Designing a nanobody against a STAS/SEC14 domain-containing protein

The target is a STAS/SEC14 domain-containing protein from Flavobacteriaceae: MEFEKSKYSKILNYYKIEKPFGNFYLCEHFFIAELSEGIHFDWKMIENVSVDLIDYYGNKTSLGYISNRINSYSIDPHFWNKIDKKYGIFTNSAIVYYNEMMYMNATLEKQFSNINIKRCISLEEAINWVLEKETNK

The starting binder is a nanobody, numbered sequentially rather than by an antibody scheme: QVQLVESGGGVVQPGRSLRLSCAASGFTLEIGSMGWYRQAPGKQRELVAYIYLGLDFTRYADSVKGRFTISRDNSKNTMYLQMNSLKPEDTAVYYCARRPGPGPGDYYWGQGTQVTVSS

Folding the sequences together gives this model.
């Protein structure tokens, strides 16, 4: 389900960033990405949005990330570790998948990542994960 | 506009309990988050507990887990902090706070209520 159509867009404070490659919803302790159909999410795009995230959040130690995969796109799975090494601001992640192919792609990304990624079937599961992740460690 | 008024502070002996109240006006306890912060003399203000209002999700500082409970009563537009098993280290001014948006910007703060734990 798209974030803006969910109940969470009505009960969470967020700031929306619109990019040509997708929409980003900046909440208090996590953000949600909904990338555009068919894009290749390359390093230039990642750096572009990372500047906005850092400008908005500053240096936070517990910023969560939710990839809400309502659309299909590609990314080099090694980028998760590259993002963590360069910026160090993402501690928890969730991938919300809606079909078997997305699940398999998310599994590959999880295997290549040092970041603790949970594969979720809903926004509810993902939000609970990124908010409670620190208590599980 | 938005106002937060704390009450319920006082002087108590170690091991006793207090309940703080934060009466809110200018918004409803349905969207975003609110929290309790405290500042001891000579120290920086620190988070004690907070709640995501629409999610009913709570988080506590490690120093107060199991002793303090944050709650709310939407019919009274009031947030509470139940403080049990109070220790001298809990002595501080306690503040109710709300963020106007999701960023690290300014908070709306109450005026604070003093809690003193001593014999």
């Amino acid at each position: 389900m798209e974030f803006e159509k969910s109940k969470y867009s009505k009960i969470l404070n967020y700031y929306k960033i619109e990019k040509p490659f997708g929409n980003f919803y900046l909440c208090e302790h996590f953000f949600i990405a909904e990338l555009s159909e068919g894009i290749h999410f390359d390093w230039k795009m990642i750096e572009n949005v990372s500047v906005d995230l850092i400008d908005y959040y500053g240096n936070k130690t517990s910023l969560g990330y939710i990839s809400n995969r309502i659309n299909s796109y590609s990314i080099d799975p090694h980028f998760w570790n590259k993002i963590d090494k360069k910026y160090g601001i993402f501690t928890n992640s969730a991938i919300v998948y809606y079909n078997e192919m997305m699940y398999m792609n998310a599994t590959l990304e999880k295997q290549f990542s040092n970041i603790n990624i949970k594969r979720c079937i809903s926004l509810e599961e993902a939000i609970n994960w990124v908010l409670e992740k620190e208590t599980n460690k | 506009q938005v106002q937060l008024v704390e009450s319920g502070g006082g002087v108590v002996q170690p091991g006793r309990s207090l309940r703080l109240s934060c009466a809110a006006s200018g918004f409803t306890l349905e969207i975003g988050s609110m929290g309790w912060y405290r500042q001891a003399p000579g120290k920086q203000r620190e988070l004690v507990a907070y709640i995501y209002l629409g999610l009913d999700f709570t988080r506590y500082a490690d120093s107060v887990k199991g002793r303090f409970t944050i709650s709310r009563d939407n019919s009274k537009n009031t947030m509470y902090l139940q403080m049990n098993s109070l220790k001298p280290e809990d002595t501080a001014v306690y503040y109710c706070a709300r963020r106007p948006g999701p960023g690290p910007g300014d908070y709306y703060w109450g005026q604070g209520t003093q809690v003193t734990v001593s014999s």

None of these binders has been made or tested; every structure and binding effect is a prediction.

The binder's Arg99, in CDR3, rests against the target's Glu28. With glycine in place of Arg99, does the mutant gain or lose affinity?

Prediction: It loses a great deal of affinity. No reliable bound arrangement emerges. Glycine removes the side chain and loosens the loop, and either change could be responsible.

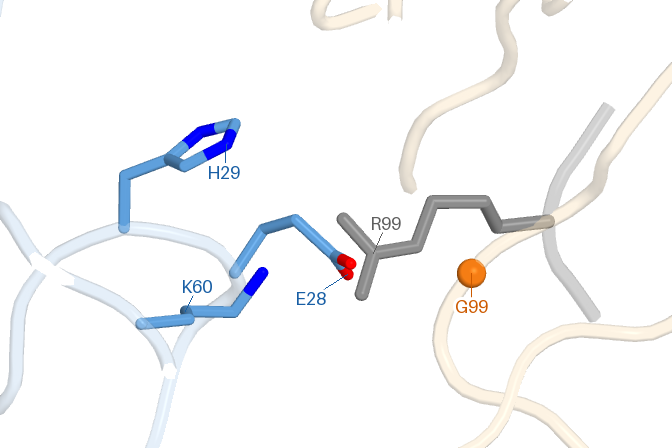
Glycine (orange) in place of the binder's Arg99 (gray), with the target's Glu28, His29 and Lys60 in blue. Throughout, dashed lines are the polar contacts of just the one model drawn; the discussion ignores those that don't recur across predictions.

In CDR1, the binder's Ile31 lies against the target's Ile11. Does phenylalanine in place of Ile31 bring stronger binding than the starting design has?

Prediction: No, binding weakens sharply. The mutant cannot be placed on the target with confidence. Phenylalanine is still hydrophobic, so its broad, flat ring is the likelier problem.

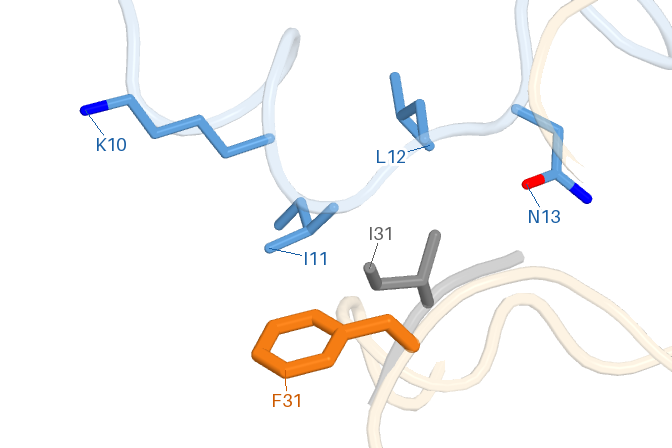
Phenylalanine in place of the binder's Ile31, with target residues Lys10, Ile11, Leu12 and Asn13.

Would you expect glutamate in place of Ile31, at that same contact with the target's Ile11, to improve on the starting design?

Prediction: No, a large step backward. Again the binding position is uncertain. A carboxylate probably makes a poor partner for a hydrocarbon side chain, suggesting that this site cares about both shape and polarity.

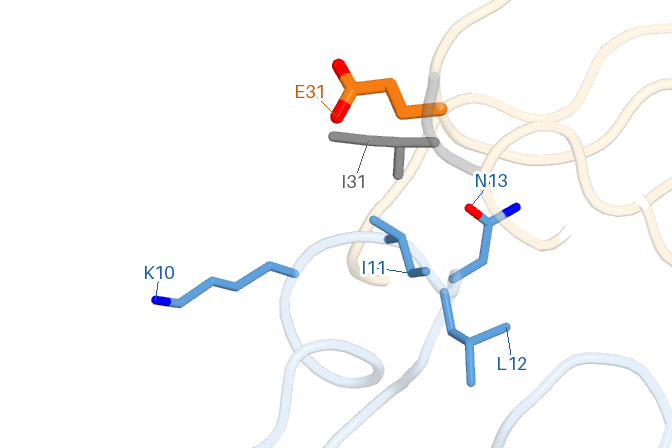
Glutamate in place of the binder's Ile31, with target residues Lys10 through Asn13.

Return to the binder's Arg99, lying against the target's Glu28. Does asparagine in place of Arg99 raise or lower affinity?

Prediction: It lowers affinity. Asn99 still meets Glu28, but the binder's Pro104 loses contact with the target's Tyr57. The long arginine may help position the rest of CDR3 in a way that neither asparagine nor glycine can.

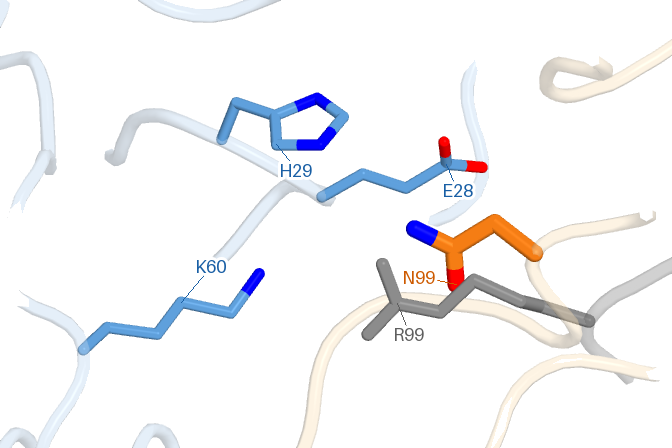
Asparagine in place of the binder's Arg99, with target residues Glu28, His29 and Lys60.

The binder's Leu29, in CDR1, makes no consistent contact with the target. Does phenylalanine in place of Leu29 strengthen binding?

Prediction: Yes, binding strengthens, and this mutant becomes the best design so far. Phe29 has no consistent contact either, but the binder's Ile31 now reaches the target's Asn13, and its Arg99 hydrogen-bonds to the backbone of the target's Glu28. The binder's Leu55 gives up the target's Leu12. The ring may act indirectly, by settling CDR1 against the nanobody's core.

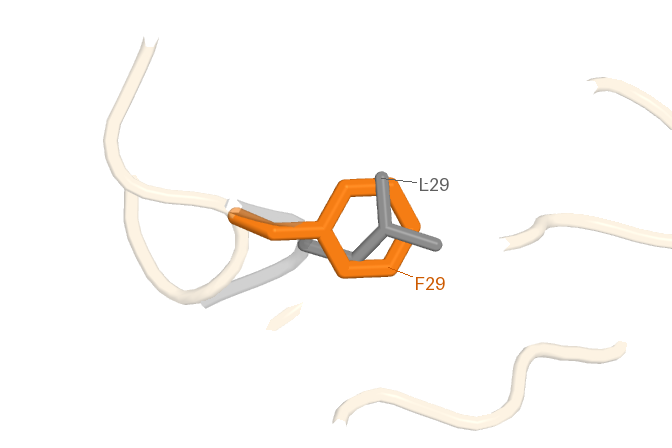
Phenylalanine in place of the binder's Leu29, with no target residue near enough to draw.

With Phe29 carried forward, consider CDR2, where the binder's Arg59 hydrogen-bonds to the backbone of the target's Leu131. Is asparagine in place of Arg59 an improvement?

Prediction: No, the two are roughly equal. Asn59 makes no lasting contact, and the binder's Ile31 loses the target's Asn13. The arginine's hydrogen bond apparently contributes little, perhaps because water can replace it.

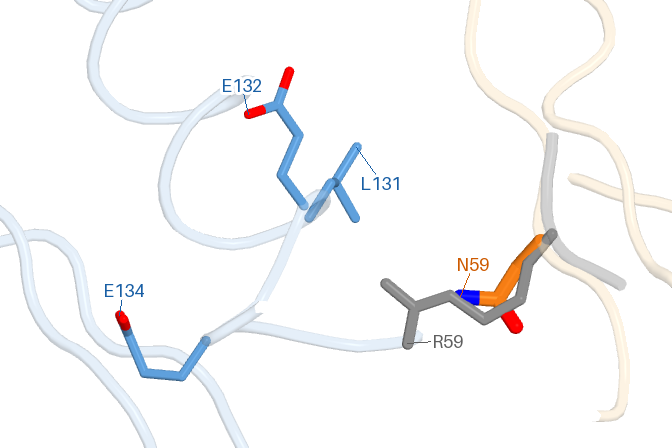
Asparagine in place of the binder's Arg59, with target residues Leu131, Glu132 and Glu134.

Also in CDR2, Leu55 nestles against Tyr8 and Ile11 on a target helix. Is affinity gained or lost with glycine in place of Leu55?

Prediction: Much affinity is lost. No dependable picture of the complex results. Leucine probably shields this hydrophobic patch from water, and glycine has nothing to cover it with.

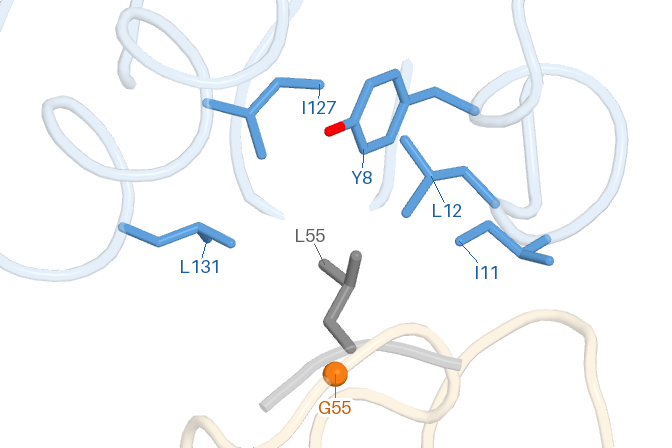
Glycine in place of the binder's Leu55, overlaid on the earlier pose, with target residues Tyr8, Ile11, Leu12, Ile127 and Leu131.

The backbone of Gly32, in CDR1, hydrogen-bonds to the backbone of the target's Ile11. Does lysine in place of Gly32 make binding stronger?

Prediction: No, binding becomes far weaker. The mutant finds no convincing seat on the target. Pairing two backbones requires a close approach, which likely leaves no room for a long side chain.

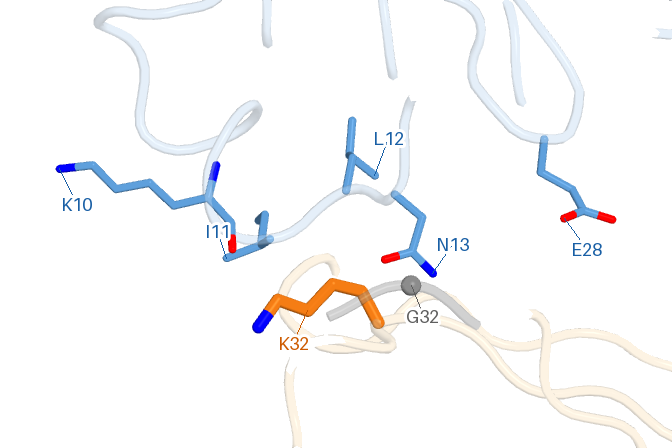
Lysine in place of the binder's Gly32, with target residues Lys10 through Asn13 and Glu28.

In the best design so far, the binder's Ile31 touches the target's Ile11 and Asn13. Would you call tyrosine in place of Ile31 an improvement?

Prediction: No, a large step backward. Its placement on the target is unresolved. Together with phenylalanine and glutamate, tyrosine suggests that the site prefers a compact, nonpolar side chain.

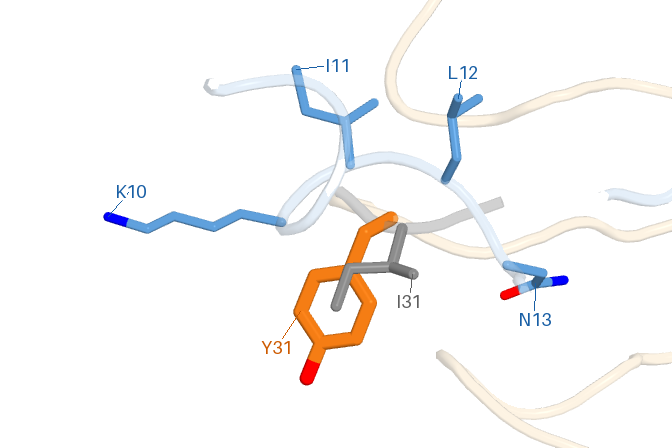
Tyrosine in place of the binder's Ile31, with target residues Lys10 through Asn13.

Tyr50, in CDR2, leans on His29 in a target loop. Does the mutant with isoleucine in place of Tyr50 gain or lose affinity?

Prediction: It loses affinity heavily. The modelled complex is too uncertain to show new contacts. An aromatic ring offers histidine a broad surface, which the shorter, branched isoleucine probably cannot supply.

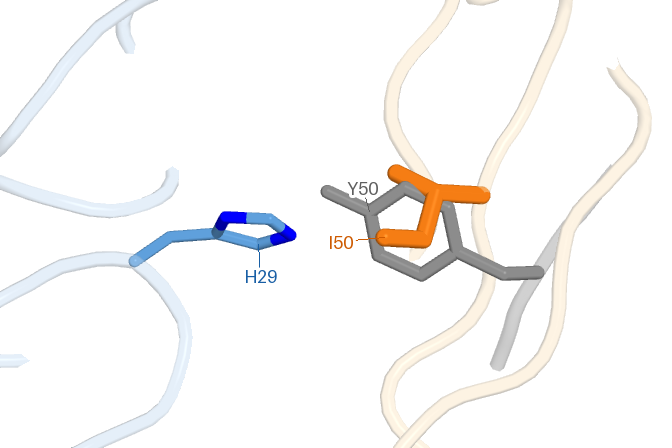
Isoleucine in place of the binder's Tyr50, with the target's His29.

Pro102, in CDR3, sits among the target's Asn13, Tyr14, Tyr15, Cys27 and Glu28. Does tyrosine in place of Pro102 tighten binding?

Prediction: No, binding weakens greatly. Tyr102 only grazes the target's Tyr15 and Tyr56. The binder also loses Ile31's contact with target Asn13, Arg99's hydrogen bond to target Glu28, and Pro104's contact with target Tyr57. Proline's small, rigid ring probably both fits this spot and shapes the loop.

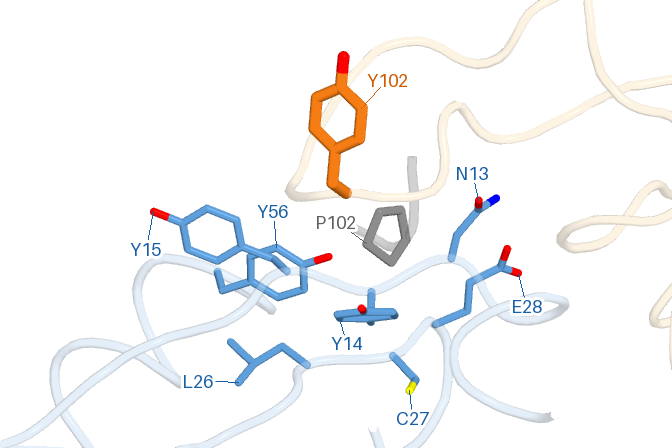
Tyrosine in place of the binder's Pro102, with target residues Asn13 through Tyr15, Leu26 through Glu28, and Tyr56.

Glu30, in CDR1, just brushes the target's Ile11. Does threonine in place of Glu30 improve on the best design so far?

Prediction: Yes, an improvement, and Thr30 is carried forward with Phe29. Threonine touches Ile11 just as lightly, while the binder's Leu55 regains the target's Leu12. That restored packing may help, but the contacts at position 30 do not explain the gain.

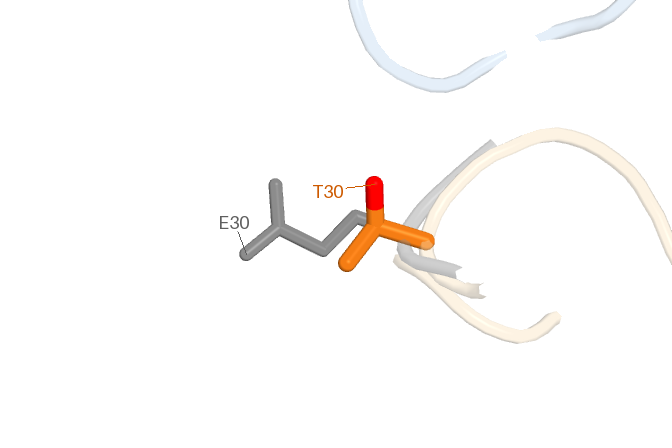
Threonine in place of the binder's Glu30, with no target residue close enough to show.

The binder's Pro102 now touches the target's Asn13, Tyr14, Tyr15, Cys27, Glu28 and Tyr56. Does affinity rise or fall with arginine in place of Pro102?

Prediction: It falls. Of those partners, Arg102 keeps only Tyr14. The binder's Arg99 and Gly103 lose their hydrogen bonds to the target's Glu28 and Tyr56, and its Pro104 shifts from target Tyr57 to Tyr56. Without the proline, CDR3 seems to slip out of position.

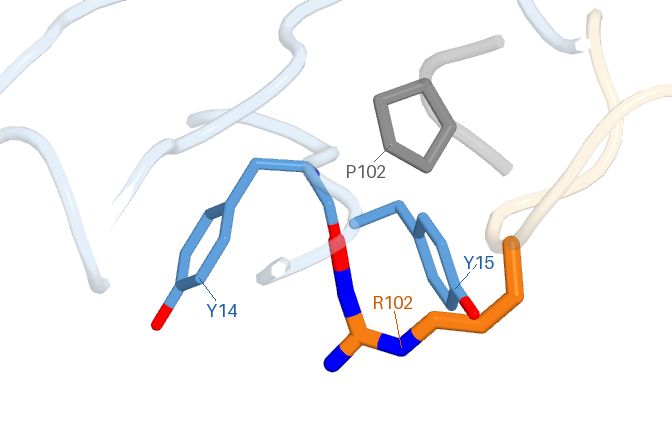
Arginine in place of the binder's Pro102, with the old binder overlaid on the new pose beside target residues Tyr14 and Tyr15.

In that same cluster of target residues, does asparagine in place of Pro102 give stronger binding than the best design so far?

Prediction: No, binding is much weaker. Asn102 scarcely reaches the target's Tyr14 and Tyr15, the same hydrogen bonds disappear, and the binder's Pro104 shifts as before. Small size alone appears insufficient, which points to proline's shape and rigidity.

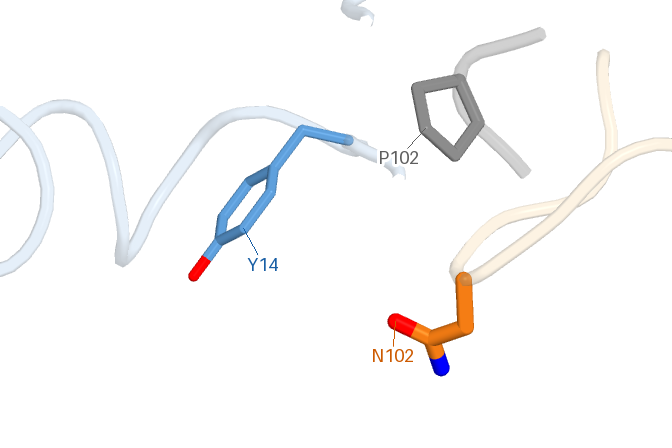
Asparagine in place of the binder's Pro102, with the old binder overlaid on the new pose beside the target's Tyr14.

Further along CDR3, Pro104 rests on Tyr57 in a target helix. Would lysine in place of Pro104 be an improvement?

Prediction: No, a step backward. Lys104 lies against the target's Asp55 and Tyr56 and forms a salt bridge with Asp55. However, the binder's Ile31 and Pro102 lose the target's Asn13, and its Arg99 loses the hydrogen bond to target Glu28. The new charge pair apparently cannot repay those losses.

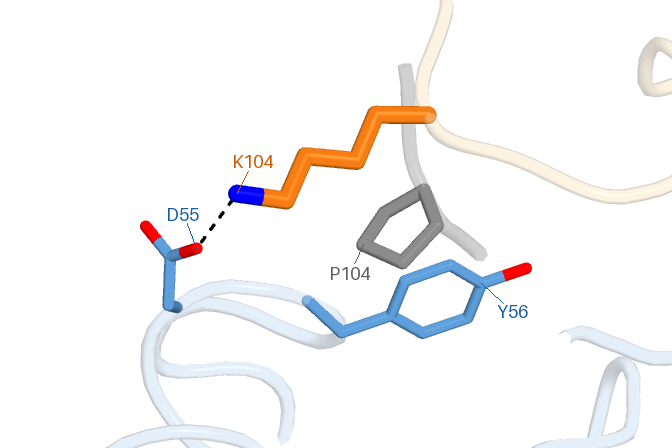
Lysine in place of the binder's Pro104, with the old binder overlaid on the new pose beside target residues Asp55 and Tyr56.

Arg98, in CDR3, makes only glancing contact with the target's Asn13. With asparagine in place of Arg98, is affinity gained or lost?

Prediction: It is lost, by a wide margin. Asn98 has no regular target partner. The binder's Arg99 gains a salt bridge with the target's Glu28, but both it and the binder's Ser33 lose backbone-mediated hydrogen bonds to that residue. The binder's Ile31 also loses Asn13. Arg98 may therefore support the binding loops from within.

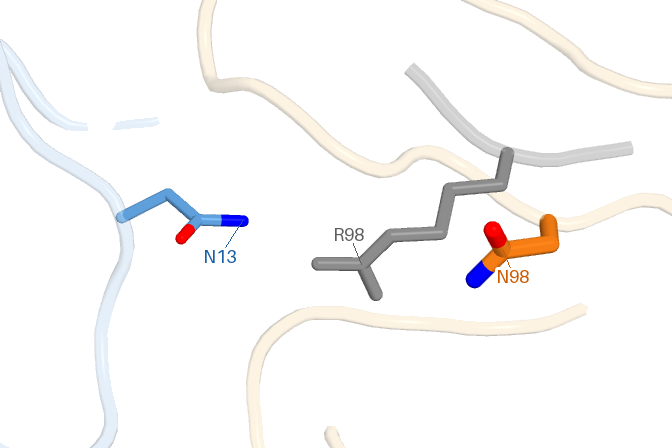
Asparagine in place of the binder's Arg98, with the target's Asn13.

Gly101, in CDR3, also skims the target's Asn13. Does glutamine in place of Gly101 bring stronger binding?

Prediction: No, binding weakens. Gln101 lightly touches the target's Tyr14 and Tyr56, and the binder's Pro104 picks up Tyr56. Meanwhile, the binder loses Ile31's contact with target Asn13, Leu55's with target Leu12, and Arg99's hydrogen bond to target Glu28. Glycine may permit a turn that glutamine distorts.

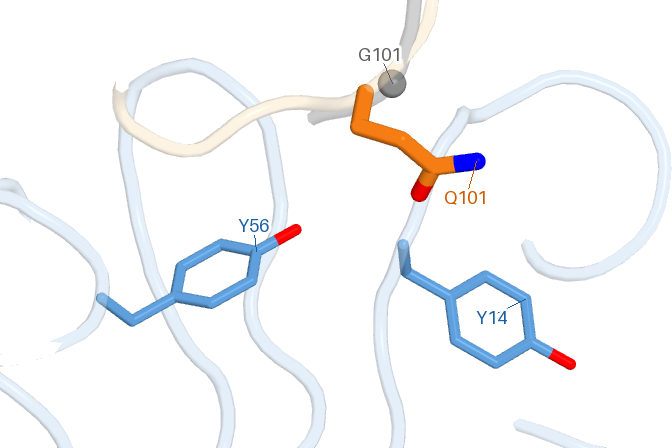
Glutamine in place of the binder's Gly101, with target residues Tyr14 and Tyr56.

Between the CDR3 prolines, Gly103 hydrogen-bonds through its backbone to the target's Tyr56. Would you expect arginine in place of Gly103 to improve on the best design so far?

Prediction: Yes, an improvement, and the mutation is kept. Arg103 retains that bond, lies against Tyr56, and adds hydrogen bonds to the backbone of the target's Asp55 and Tyr56. The binder's Pro102 also gains the target's Leu26. Arginine's reach and hydrogen-bond donors probably suit the carbonyls of this helix.

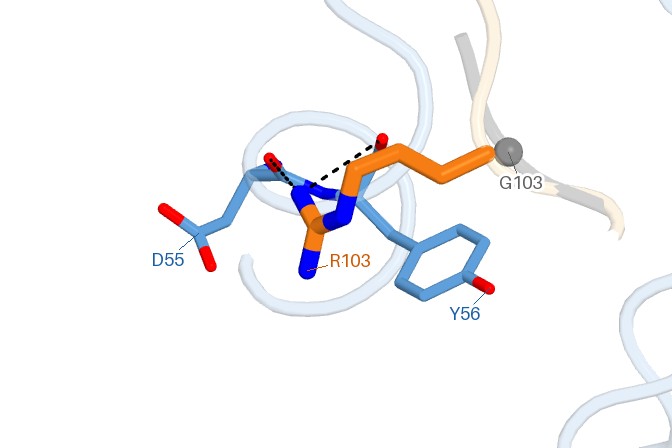
Arginine in place of the binder's Gly103, with target residues Asp55 and Tyr56.

The best design overall carries Phe29, Thr30 and Arg103, has a confidently modelled interface, and is predicted to bind far better than the start: QVQLVESGGGVVQPGRSLRLSCAASGFTFTIGSMGWYRQAPGKQRELVAYIYLGLDFTRYADSVKGRFTISRDNSKNTMYLQMNSLKPEDTAVYYCARRPGPRPGDYYWGQGTQVTVSS

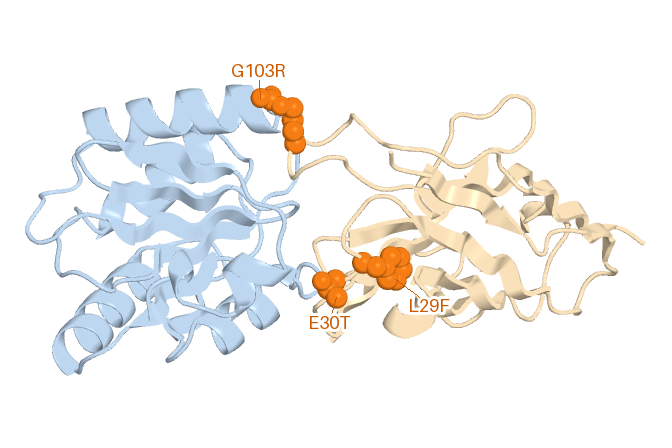
The whole final complex, with the target pale blue, the binder pale orange, and side chains that differ from the start as orange spheres.

What, then, does this target want from a binder? Around its Tyr8, Ile11 and Leu12, the predictions favor aliphatic binder side chains, Ile31 and Leu55, with Gly32 letting the backbones pair. At its His29, they favor the binder's aromatic Tyr50. The binder's Ser33, Tyr52 and Phe57 also contact the target in the model, though no mutant probes them.

In CDR3, the predictions favor keeping the long Arg98 and Arg99, the tiny Gly101, and the rigid Pro102 and Pro104, with Arg103 reaching the target backbone at Asp55 and Tyr56. In CDR1, Phe29 and Thr30 appear to help indirectly, while binder position 59 tolerates asparagine.

The predictions discourage aromatic or acidic residues at binder position 31, bulk at 32 or 101, trimming the side chains at 50, 55, 98 or 99, and replacing either CDR3 proline, even to gain a salt bridge.